Designing a nanobody against a Massilia DUF4440 protein

How can one binder satisfy a surface where charged and greasy side chains sit next to each other? Covering a charge costs it its water, so a polar partner is usually needed, while hydrocarbon asks for a close nonpolar fit. The DUF4440 domain-containing protein from Massilia presents such a mixture across its helices, strands and loops, and the binder here is a 118-residue nanobody. All structures and effects on binding below are computed, and however reasonable they look, none has been measured.

Target sequence: MLAAFGGALAAEQATPSGRGAVVTPTRNVLIFTKLENDWFDAIQRHDAQAIRRYVTDDFEIRSSPVPGVPTALADALGQWSRQPAMHASVAQMAVHEYGDLMLVSFKWTLAEGDAARSYFVVDAWKRAGTDWKAAVRYAAPVDENAAAVPGTVVPDIQSLRKKP

Starting nanobody: EVQLQESGGGLVQAGGSLRLSCAASGSIFNILNMGWYRQAPGKQREVVAVILGSGIEPYVDSVKGRFTISRDNAKNTVYLQMNSLKPEDTAVYYCNVNRYGGGTYDEWGKGTLVTVSS

Modelled complex:
């Protein structure tokens, strides 16, 4: 189920394909979904020049096992150059705008053969002229059995398939 | 101050084509993106297509393969080529410019009506 905050719409009867009306993203979700997917596609091609179009020169990754130790861009490029072919999906994106900075969060599911892993990702995108470049990626594996982060409300994922 | 003027709307049969134009007058410095939105009767305004300063052109799924956004920087004009039109494309179409200049804000056109008859 897609939660529509800030653009909350009652579910509308769509075209005759049943209940599956297409949910239209906000402008920023449309833009950053495209940017995130294009960046991943460049990684999948092992195209370092194309990758650099999407990231700042000082780009870094921070991850949950050792959040105080970044992966610098040069090291990330090395890791990406050895990355196997994967299918990626971006779901549940939210975009928060802070002037020249966009915080883009999403659920990132990476599949390699039959194995799939999900991550909660937050990318900080900085304005670069008339375009955007990612400066910092924060990522942590999704563990659906973990205790809720204090202060959050954990939605019932099984309700995603609710009946009419 | 930027003023936006849409044109090219009208009545067309399903399967037909229309080309919308949006001319911008005044200062367009620091344009981050330009785009087309639509509002069908009884619905909220929704994004259709955006063109970034880099030339990247994201589209909503319902129009991919049928609509093409483009811009002519010399004329400060953005276009929406709409092919294979369906009755569900009936809406008022609005041009938008989104820019930075120390903050983000939107400029909107007055809209042009597109009616697709079955």
């Amino acid at each position: 189920m897609l939660a529509a905050f800030g653009g909350a719409l009652a579910a509308e009867q769509a075209t005759p394909s049943g209940r599956g009306a297409v949910v239209t993203p906000t402008r920023n979700v449309l833009i950053f979904t495209k940017l995130e997917n294009d960046w991943f596609d460049a990684i999948q091609r092992h195209d370092a020049q194309a990758i650099r179009r999407y990231v700042t020169d000082d780009f870094e990754i921070r991850s949950s096992p050792v959040p105080g130790v970044p992966t610098a861009l040069a090291d990330a490029l090395g890791q990406w150059s050895r990355q196997p072919a994967m299918h990626a999906s971006v779901a549940q994106m939210a975009v928060h705008e802070y002037g020249d900075l966009m915080l883009v969060s999403f659920k990132w599911t990476l599949a390699e053969g039959d194995a799939a892993r999900s991550y909660f990702v937050v990318d900080a995108w900085k304005r670069a002229g008339t375009d955007w470049k990612a400066a910092v990626r924060y990522a942590a594996p999704v563990d659906e059995n973990a205790a809720a982060v204090p202060g959050t409300v954990v939605p019932d994922i099984q309700s995603l398939r609710k009946k009419p | 101050e930027v003023q936006l003027q849409e044109s090219g709307g009208g009545l067309v049969q399903a399967g037909g084509s229309l080309r919308l134009s949006c001319a911008a007058s005044g200062s367009i410095f620091n344009i981050l993106n330009m785009g087309w939105y639509r509002q069908a009767p009884g619905k909220q305004r929704e994004v259709v297509a955006v063109i970034l300063g880099s030339g990247i052109e994201p589209y909503v799924d319902s129009v991919k393969g049928r609509f093409t956004i483009s811009r002519d920087n010399a004329k400060n004009t953005v276009y929406l080529q709409m092919n294979s039109l369906k009755p569900e494309d009936t809406a008022v179409y609005y041009c938008n410019v989104n820019r930075y200049g120390g903050g983000t804000y939107d400029e909107w056109g007055k809209g042009t009506l597109v009616t697709v008859s079955s």

Residues are numbered sequentially along each chain, without an antibody numbering scheme. In the starting model, the nanobody's Tyr37, Asn96 and Asp106 make polar contacts with target Arg27. Its framework and CDR2 cover the helical residues Leu30, Ile31 and Lys34, while CDR3 reaches the target's Glu97, Gly99 and Arg127. Each step is compared with the current lead, initially this design.

Step 1. Glycine in place of Leu52, arginine in place of Tyr100 and glutamate in place of Gly101 are together predicted to be strongly deleterious. No reliable binding pose emerges. In the lead, Leu52 rests against target Ile31, and Tyr100 lies on Gly99 and Arg127 while hydrogen bonding to the Gly99 backbone. Removing the leucine side chain and bringing a positive charge near Arg127 could both hurt, but their effects cannot be separated.

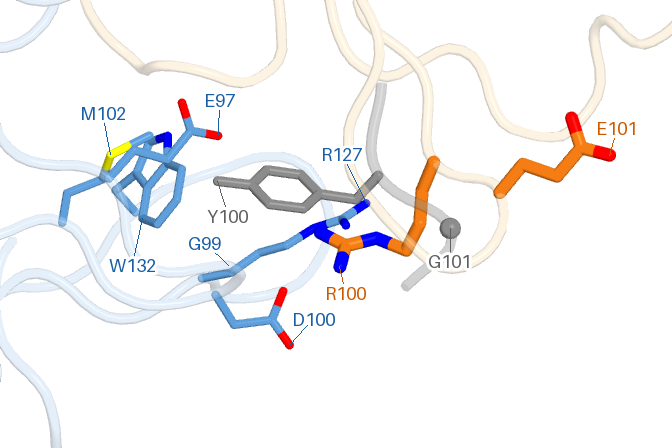
Arginine in place of Tyr100 and glutamate in place of Gly101, overlaid on the earlier pose near target Glu97, Gly99 and Arg127, with old side chains gray, new ones orange and target residues blue. Each close-up shows one of several predicted models, with close polar atoms joined by dashes; some don't hold up in repeat predictions, and the text doesn't count them.

Step 2. With serine in place of Asp106, the modelled interface deteriorates sharply, and the nanobody has no dependable placement. The aspartate forms a salt bridge with target Arg27. Serine is shorter and uncharged, so this single mutation suggests that the largely surrounded arginine needs its countercharge.

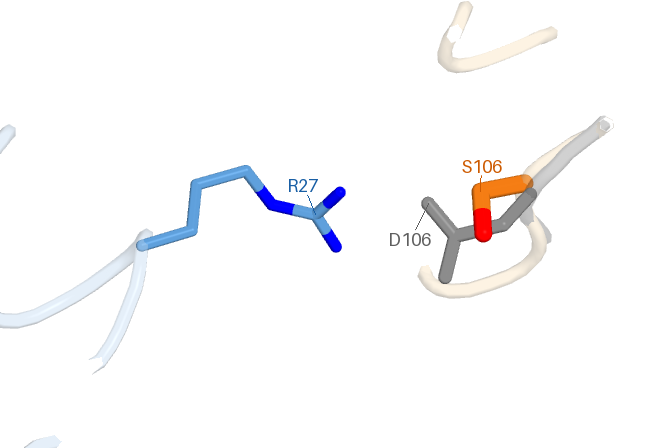
Serine in place of Asp106, overlaid on the earlier pose beside target Arg27.

Step 3. Tryptophan in place of Tyr100 is favored by the calculation and gives a new lead. The hydrogen bond to the target's Gly99 backbone goes, but the larger ring keeps contact with Gly99 and Arg127 and extends to Asp100. Elsewhere, binder Thr104 gains a backbone hydrogen bond with target Glu97, and binder Leu32 loses touch with Trp132. Broad aromatic coverage seems to be worth more here than the tyrosine hydroxyl.

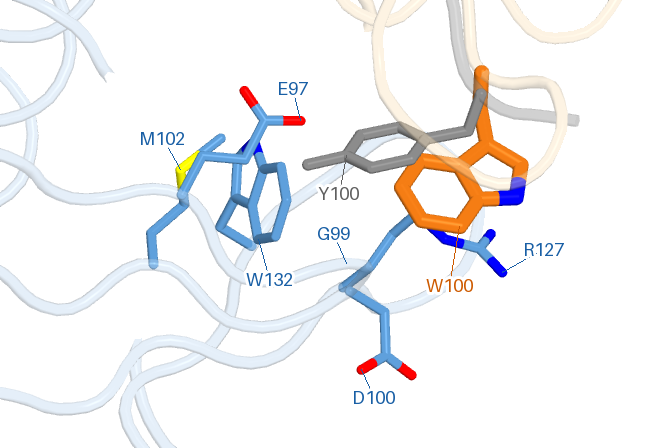
Tryptophan in place of Tyr100, with target Gly99, Asp100 and Arg127.

Step 4. Leucine in place of Thr104 is heavily disfavored, leaving no trustworthy model of the complex. Threonine touches and hydrogen bonds to target Glu97 in this CDR3 loop. Leucine has no hydroxyl to offer the carboxylate, which may matter in this particular sequence, though without a pose the cause is uncertain.

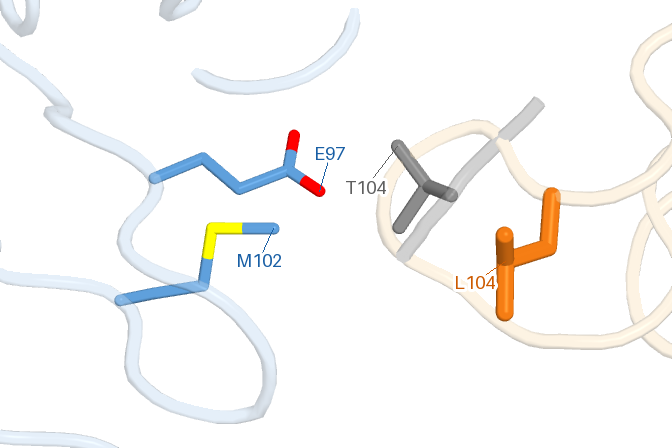
Leucine in place of Thr104, overlaid on the earlier pose near target Glu97 and Met102.

Step 5. Arginine in place of Met34, together with serine in place of Gly53, is predicted to be beneficial, and both are carried forward. Gly53 has no lasting contact, whereas serine hydrogen bonds to target Thr130, including its backbone, and to Asp131. A small hydroxyl suits this polar turn and is the likelier source of the gain. Position 34 stays out of steady contact, although an indirect contribution remains possible.

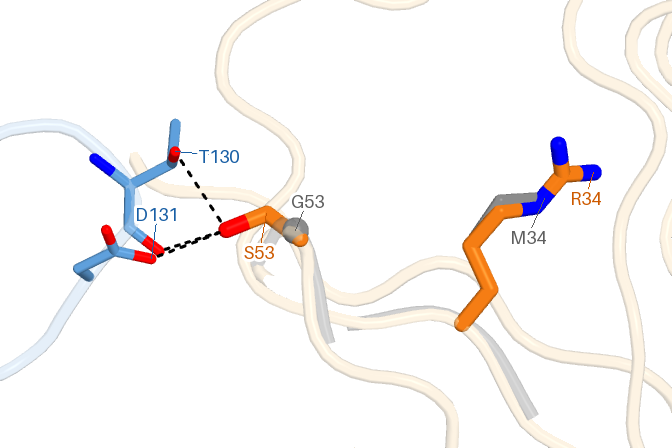
Serine in place of Gly53 and arginine in place of Met34, with target Thr130 and Asp131.

Step 6. Phenylalanine in place of Val50, glutamine in place of Leu52 and alanine in place of Ser54 make the modelled interface deteriorate badly. The pose is no longer reliable. Val50 and Leu52 both lie against target Ile31, where a ring may be too bulky and an amide too polar. Alanine also cannot make the side-chain hydrogen bonds available to Ser54, which is bonded to target Arg53 in the lead. Any of these could contribute.

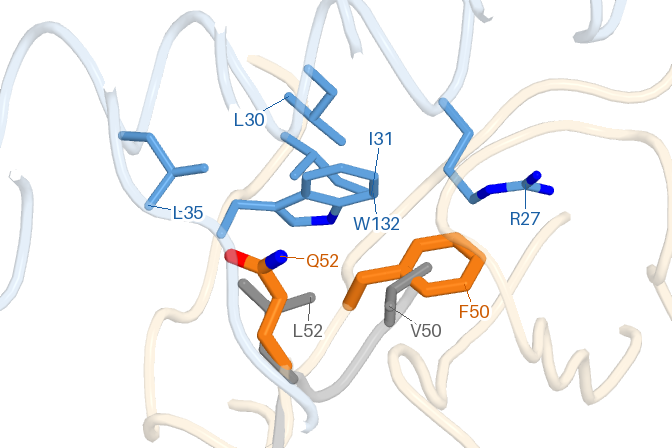
Glutamine in place of Leu52 and phenylalanine in place of Val50, near target Arg27, Ile31 and Leu35.

Step 7. The combination of phenylalanine in place of Leu32, methionine in place of Val50 and glutamate in place of Asp106 is strongly disfavored. Again the calculation finds no convincing pose. The original residues meet target Thr130, Ile31 and Arg27, respectively. Each replacement keeps the general chemistry but adds size, so crowding or a misplaced salt bridge is plausible, with no single culprit established.

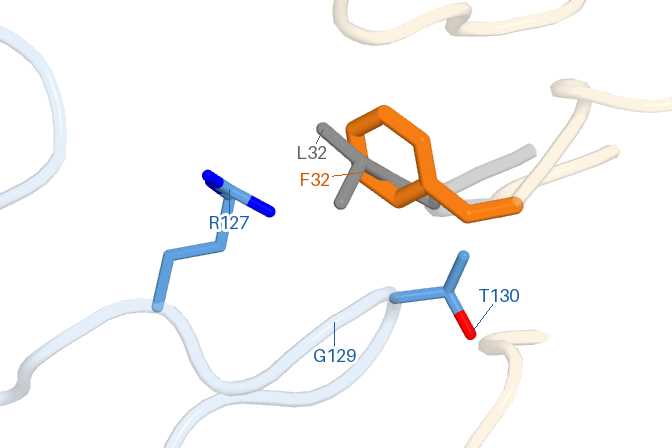
Phenylalanine in place of Leu32, overlaid on the earlier pose near target Arg127, Gly129 and Thr130.

Step 8. Glutamate in place of Phe29 and glycine in place of Asn30 are predicted to be neutral, so the lead is unchanged. Position 29 has no persistent target contact with either side chain, and position 30 only grazes Thr130 before and after. This part of CDR1 appears peripheral enough to tolerate large chemical changes.

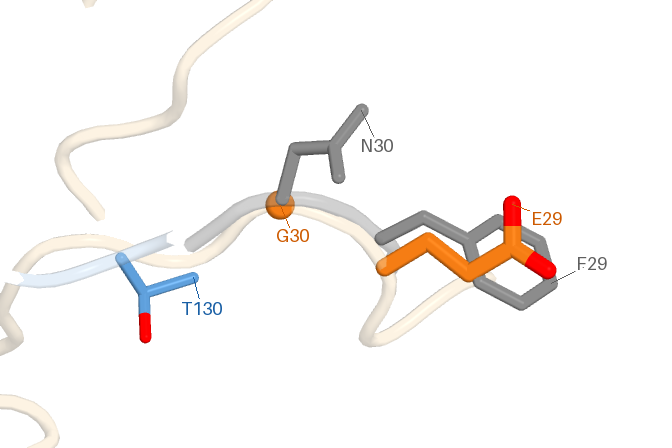
Glycine in place of Asn30 and glutamate in place of Phe29, with target Thr130.

Step 9. Pairing glycine in place of Asn30 with leucine in place of Thr104 is predicted to be highly deleterious. The complex cannot be placed with any assurance. Asn30 only brushes target Thr130, while Thr104 hydrogen bonds to Glu97. Steps 4 and 8 point to the leucine as the likelier problem in these surroundings.

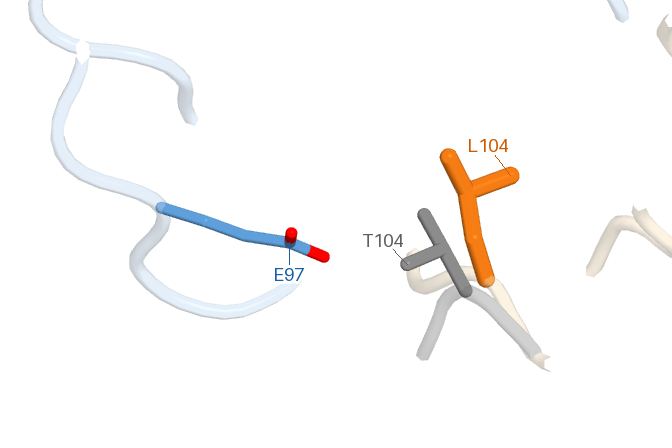
Leucine in place of Thr104, overlaid on the earlier pose beside target Glu97.

Step 10. Given tyrosine in place of Leu32 and isoleucine in place of Leu52, the modelled interface deteriorates greatly. Tyrosine keeps the contact with target Thr130 and adds a hydrogen bond to Arg127, while isoleucine still meets Ile31. Binder Ser53 also settles against Thr130. However, binder Trp100 loses Arg127 and Val60 loses target Leu30. The tyrosine may be competing with Trp100 for the arginine, but the contacts only partly explain so large a drop.

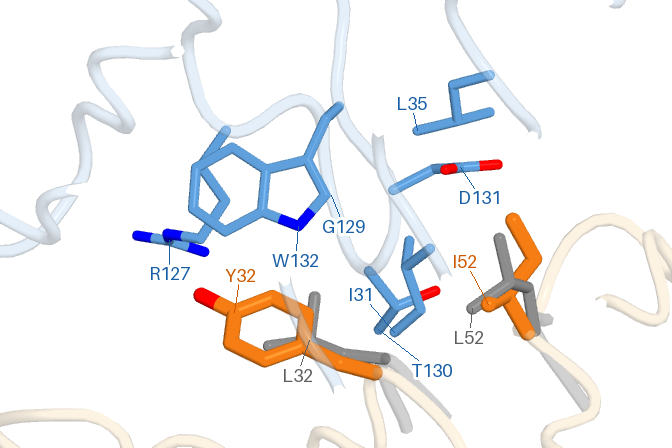
Tyrosine in place of Leu32 and isoleucine in place of Leu52, with target Ile31, Arg127 and Thr130.

Step 11. Aspartate in place of Gly101, leucine in place of Thr104 and lysine in place of Tyr105 are favored by the calculation, and all three enter the lead. Leucine gives up the hydrogen bond to target Glu97 but stays against that residue and reaches Trp132. Binder Leu32 gains contacts with Arg127 and Trp132, suggesting a small nonpolar cluster around the target's tryptophan. Positions 101 and 105 make no steady contacts before or after. Since the same leucine is disfavored in steps 4 and 9, these neighbors may help the loop accommodate it, and the credit belongs to the combination.

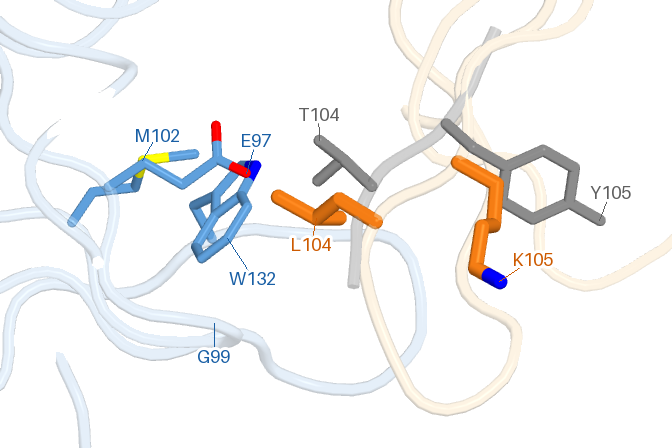
Leucine in place of Thr104 and lysine in place of Tyr105, near target Glu97, Met102 and Trp132.

Step 12. Isoleucine in place of Leu104 leaves the modelled interface about as good as before, and the lead keeps leucine. Both isomers touch target Glu97 and Trp132, although binder Leu32 slips away from Trp132 in the variant. In this loop, either branched hydrocarbon seems adequate.

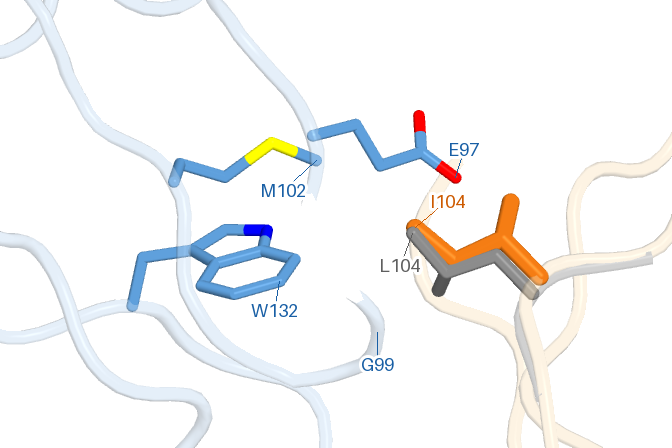
Isoleucine in place of Leu104, with target Glu97, Met102 and Trp132.

Step 13. The calculation disfavors glycine in place of Ser53, leucine in place of Asn98 and tyrosine in place of Lys105. Glycine forfeits the serine's hydrogen bonds and only skims target Thr130 and Asp131, though binder Ser54 picks up a backbone hydrogen bond with Asp131. Position 98 still touches Arg27, and position 105 remains out of contact. The result fits a useful role for Ser53 without isolating it.

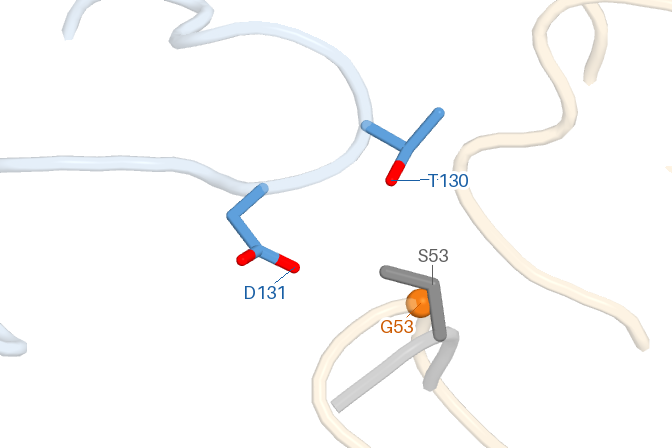
Glycine in place of Ser53, beside target Thr130 and Asp131.

Step 14. Isoleucine in place of Val50 is predicted to be neutral and is not adopted. It keeps valine's contact with target Ile31 and also reaches Arg27. There is apparently room for one more carbon, but filling it brings no clear benefit.

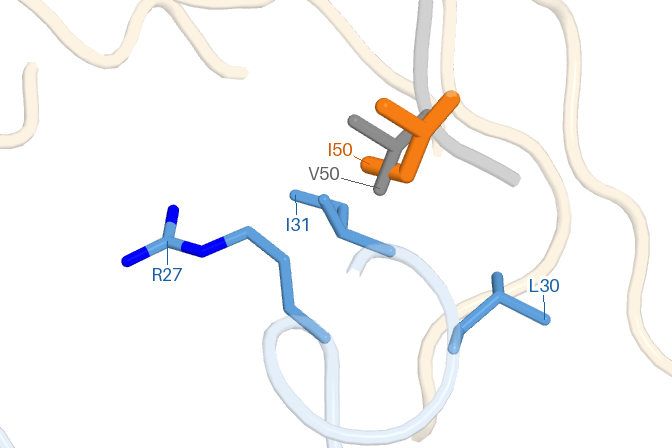
Isoleucine in place of Val50, with target Arg27, Leu30 and Ile31.

Step 15. Arginine in place of Ile56, glutamine in place of Asn98 and aspartate in place of Trp100 are predicted to be severely deleterious, and the lead stands. Arginine leaves target Lys34 for Leu35 and Tyr54, hydrogen bonding to the tyrosine and forming salt bridges with Asp38 and Asp131. Glutamine still meets Arg27. Aspartate pairs with Arg127 but gives up the ring's coverage of Gly99 and Asp100. The pose shifts, and binder Ser53 loses its bond to Asp131 while Leu104 loses Trp132. The new ion pairs, which must compete with water, seem unable to repay the lost fit.

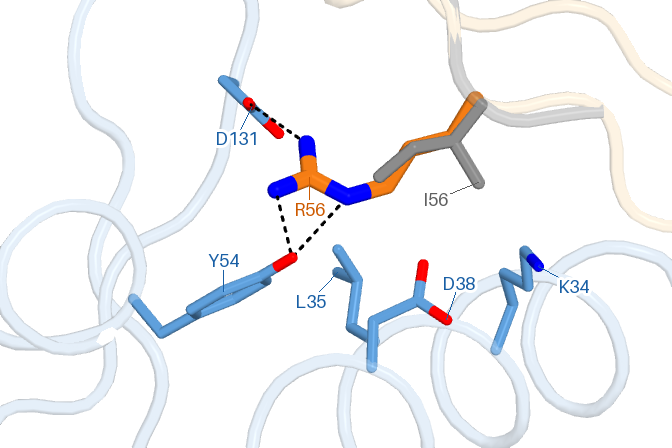
Arginine in place of Ile56, with target Lys34, Leu35, Asp38, Tyr54 and Asp131.

The best design is the lead from step 11, carrying Arg34, Ser53, Trp100, Asp101, Leu104 and Lys105. It is predicted to bind far better than the starting nanobody, with a confidently modelled interface.

Final nanobody: EVQLQESGGGLVQAGGSLRLSCAASGSIFNILNRGWYRQAPGKQREVVAVILSSGIEPYVDSVKGRFTISRDNAKNTVYLQMNSLKPEDTAVYYCNVNRWDGGLKDEWGKGTLVTVSS

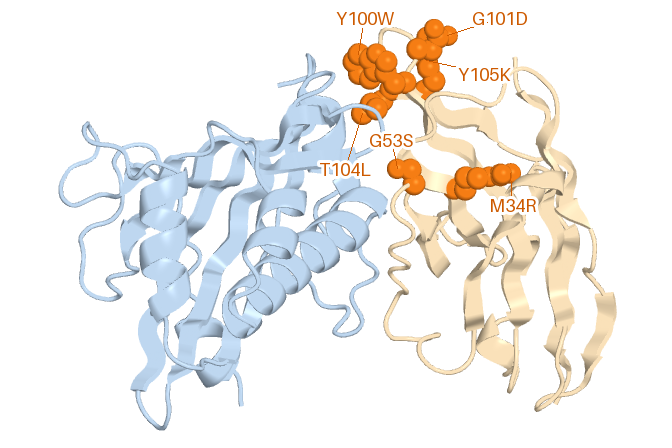
The final complex, with the target pale blue, the nanobody pale orange and side chains that differ from the start as orange spheres.

The predictions favor a binder that surrounds target Arg27 with polar partners: Asp106 for its charge, and Tyr37 and Asn96 for hydrogen bonds. The helical patch around target Leu30 and Ile31 is best met by modest aliphatic side chains, with valine or isoleucine at binder position 50 and leucine at 52, alongside the unvaried Val47, Pro58 and Val60.

Across the rest of the site, they favor tryptophan at binder position 100 over the target's Gly99 loop and Arg127, and serine at 53 against Thr130 and Asp131. Target Trp132 is served by binder Leu32 and by leucine or isoleucine at 104, which fare well only in designs that also have Asp101 and Lys105.

The calculations argue against removing the charge at 106 or making position 104 hydrophobic on its own. More tentatively, since these mutations come in groups, they also discourage aromatic rings at 32 or 50, replacing Leu52, and exchanging the nonpolar contacts at 56 and 100 for salt bridges.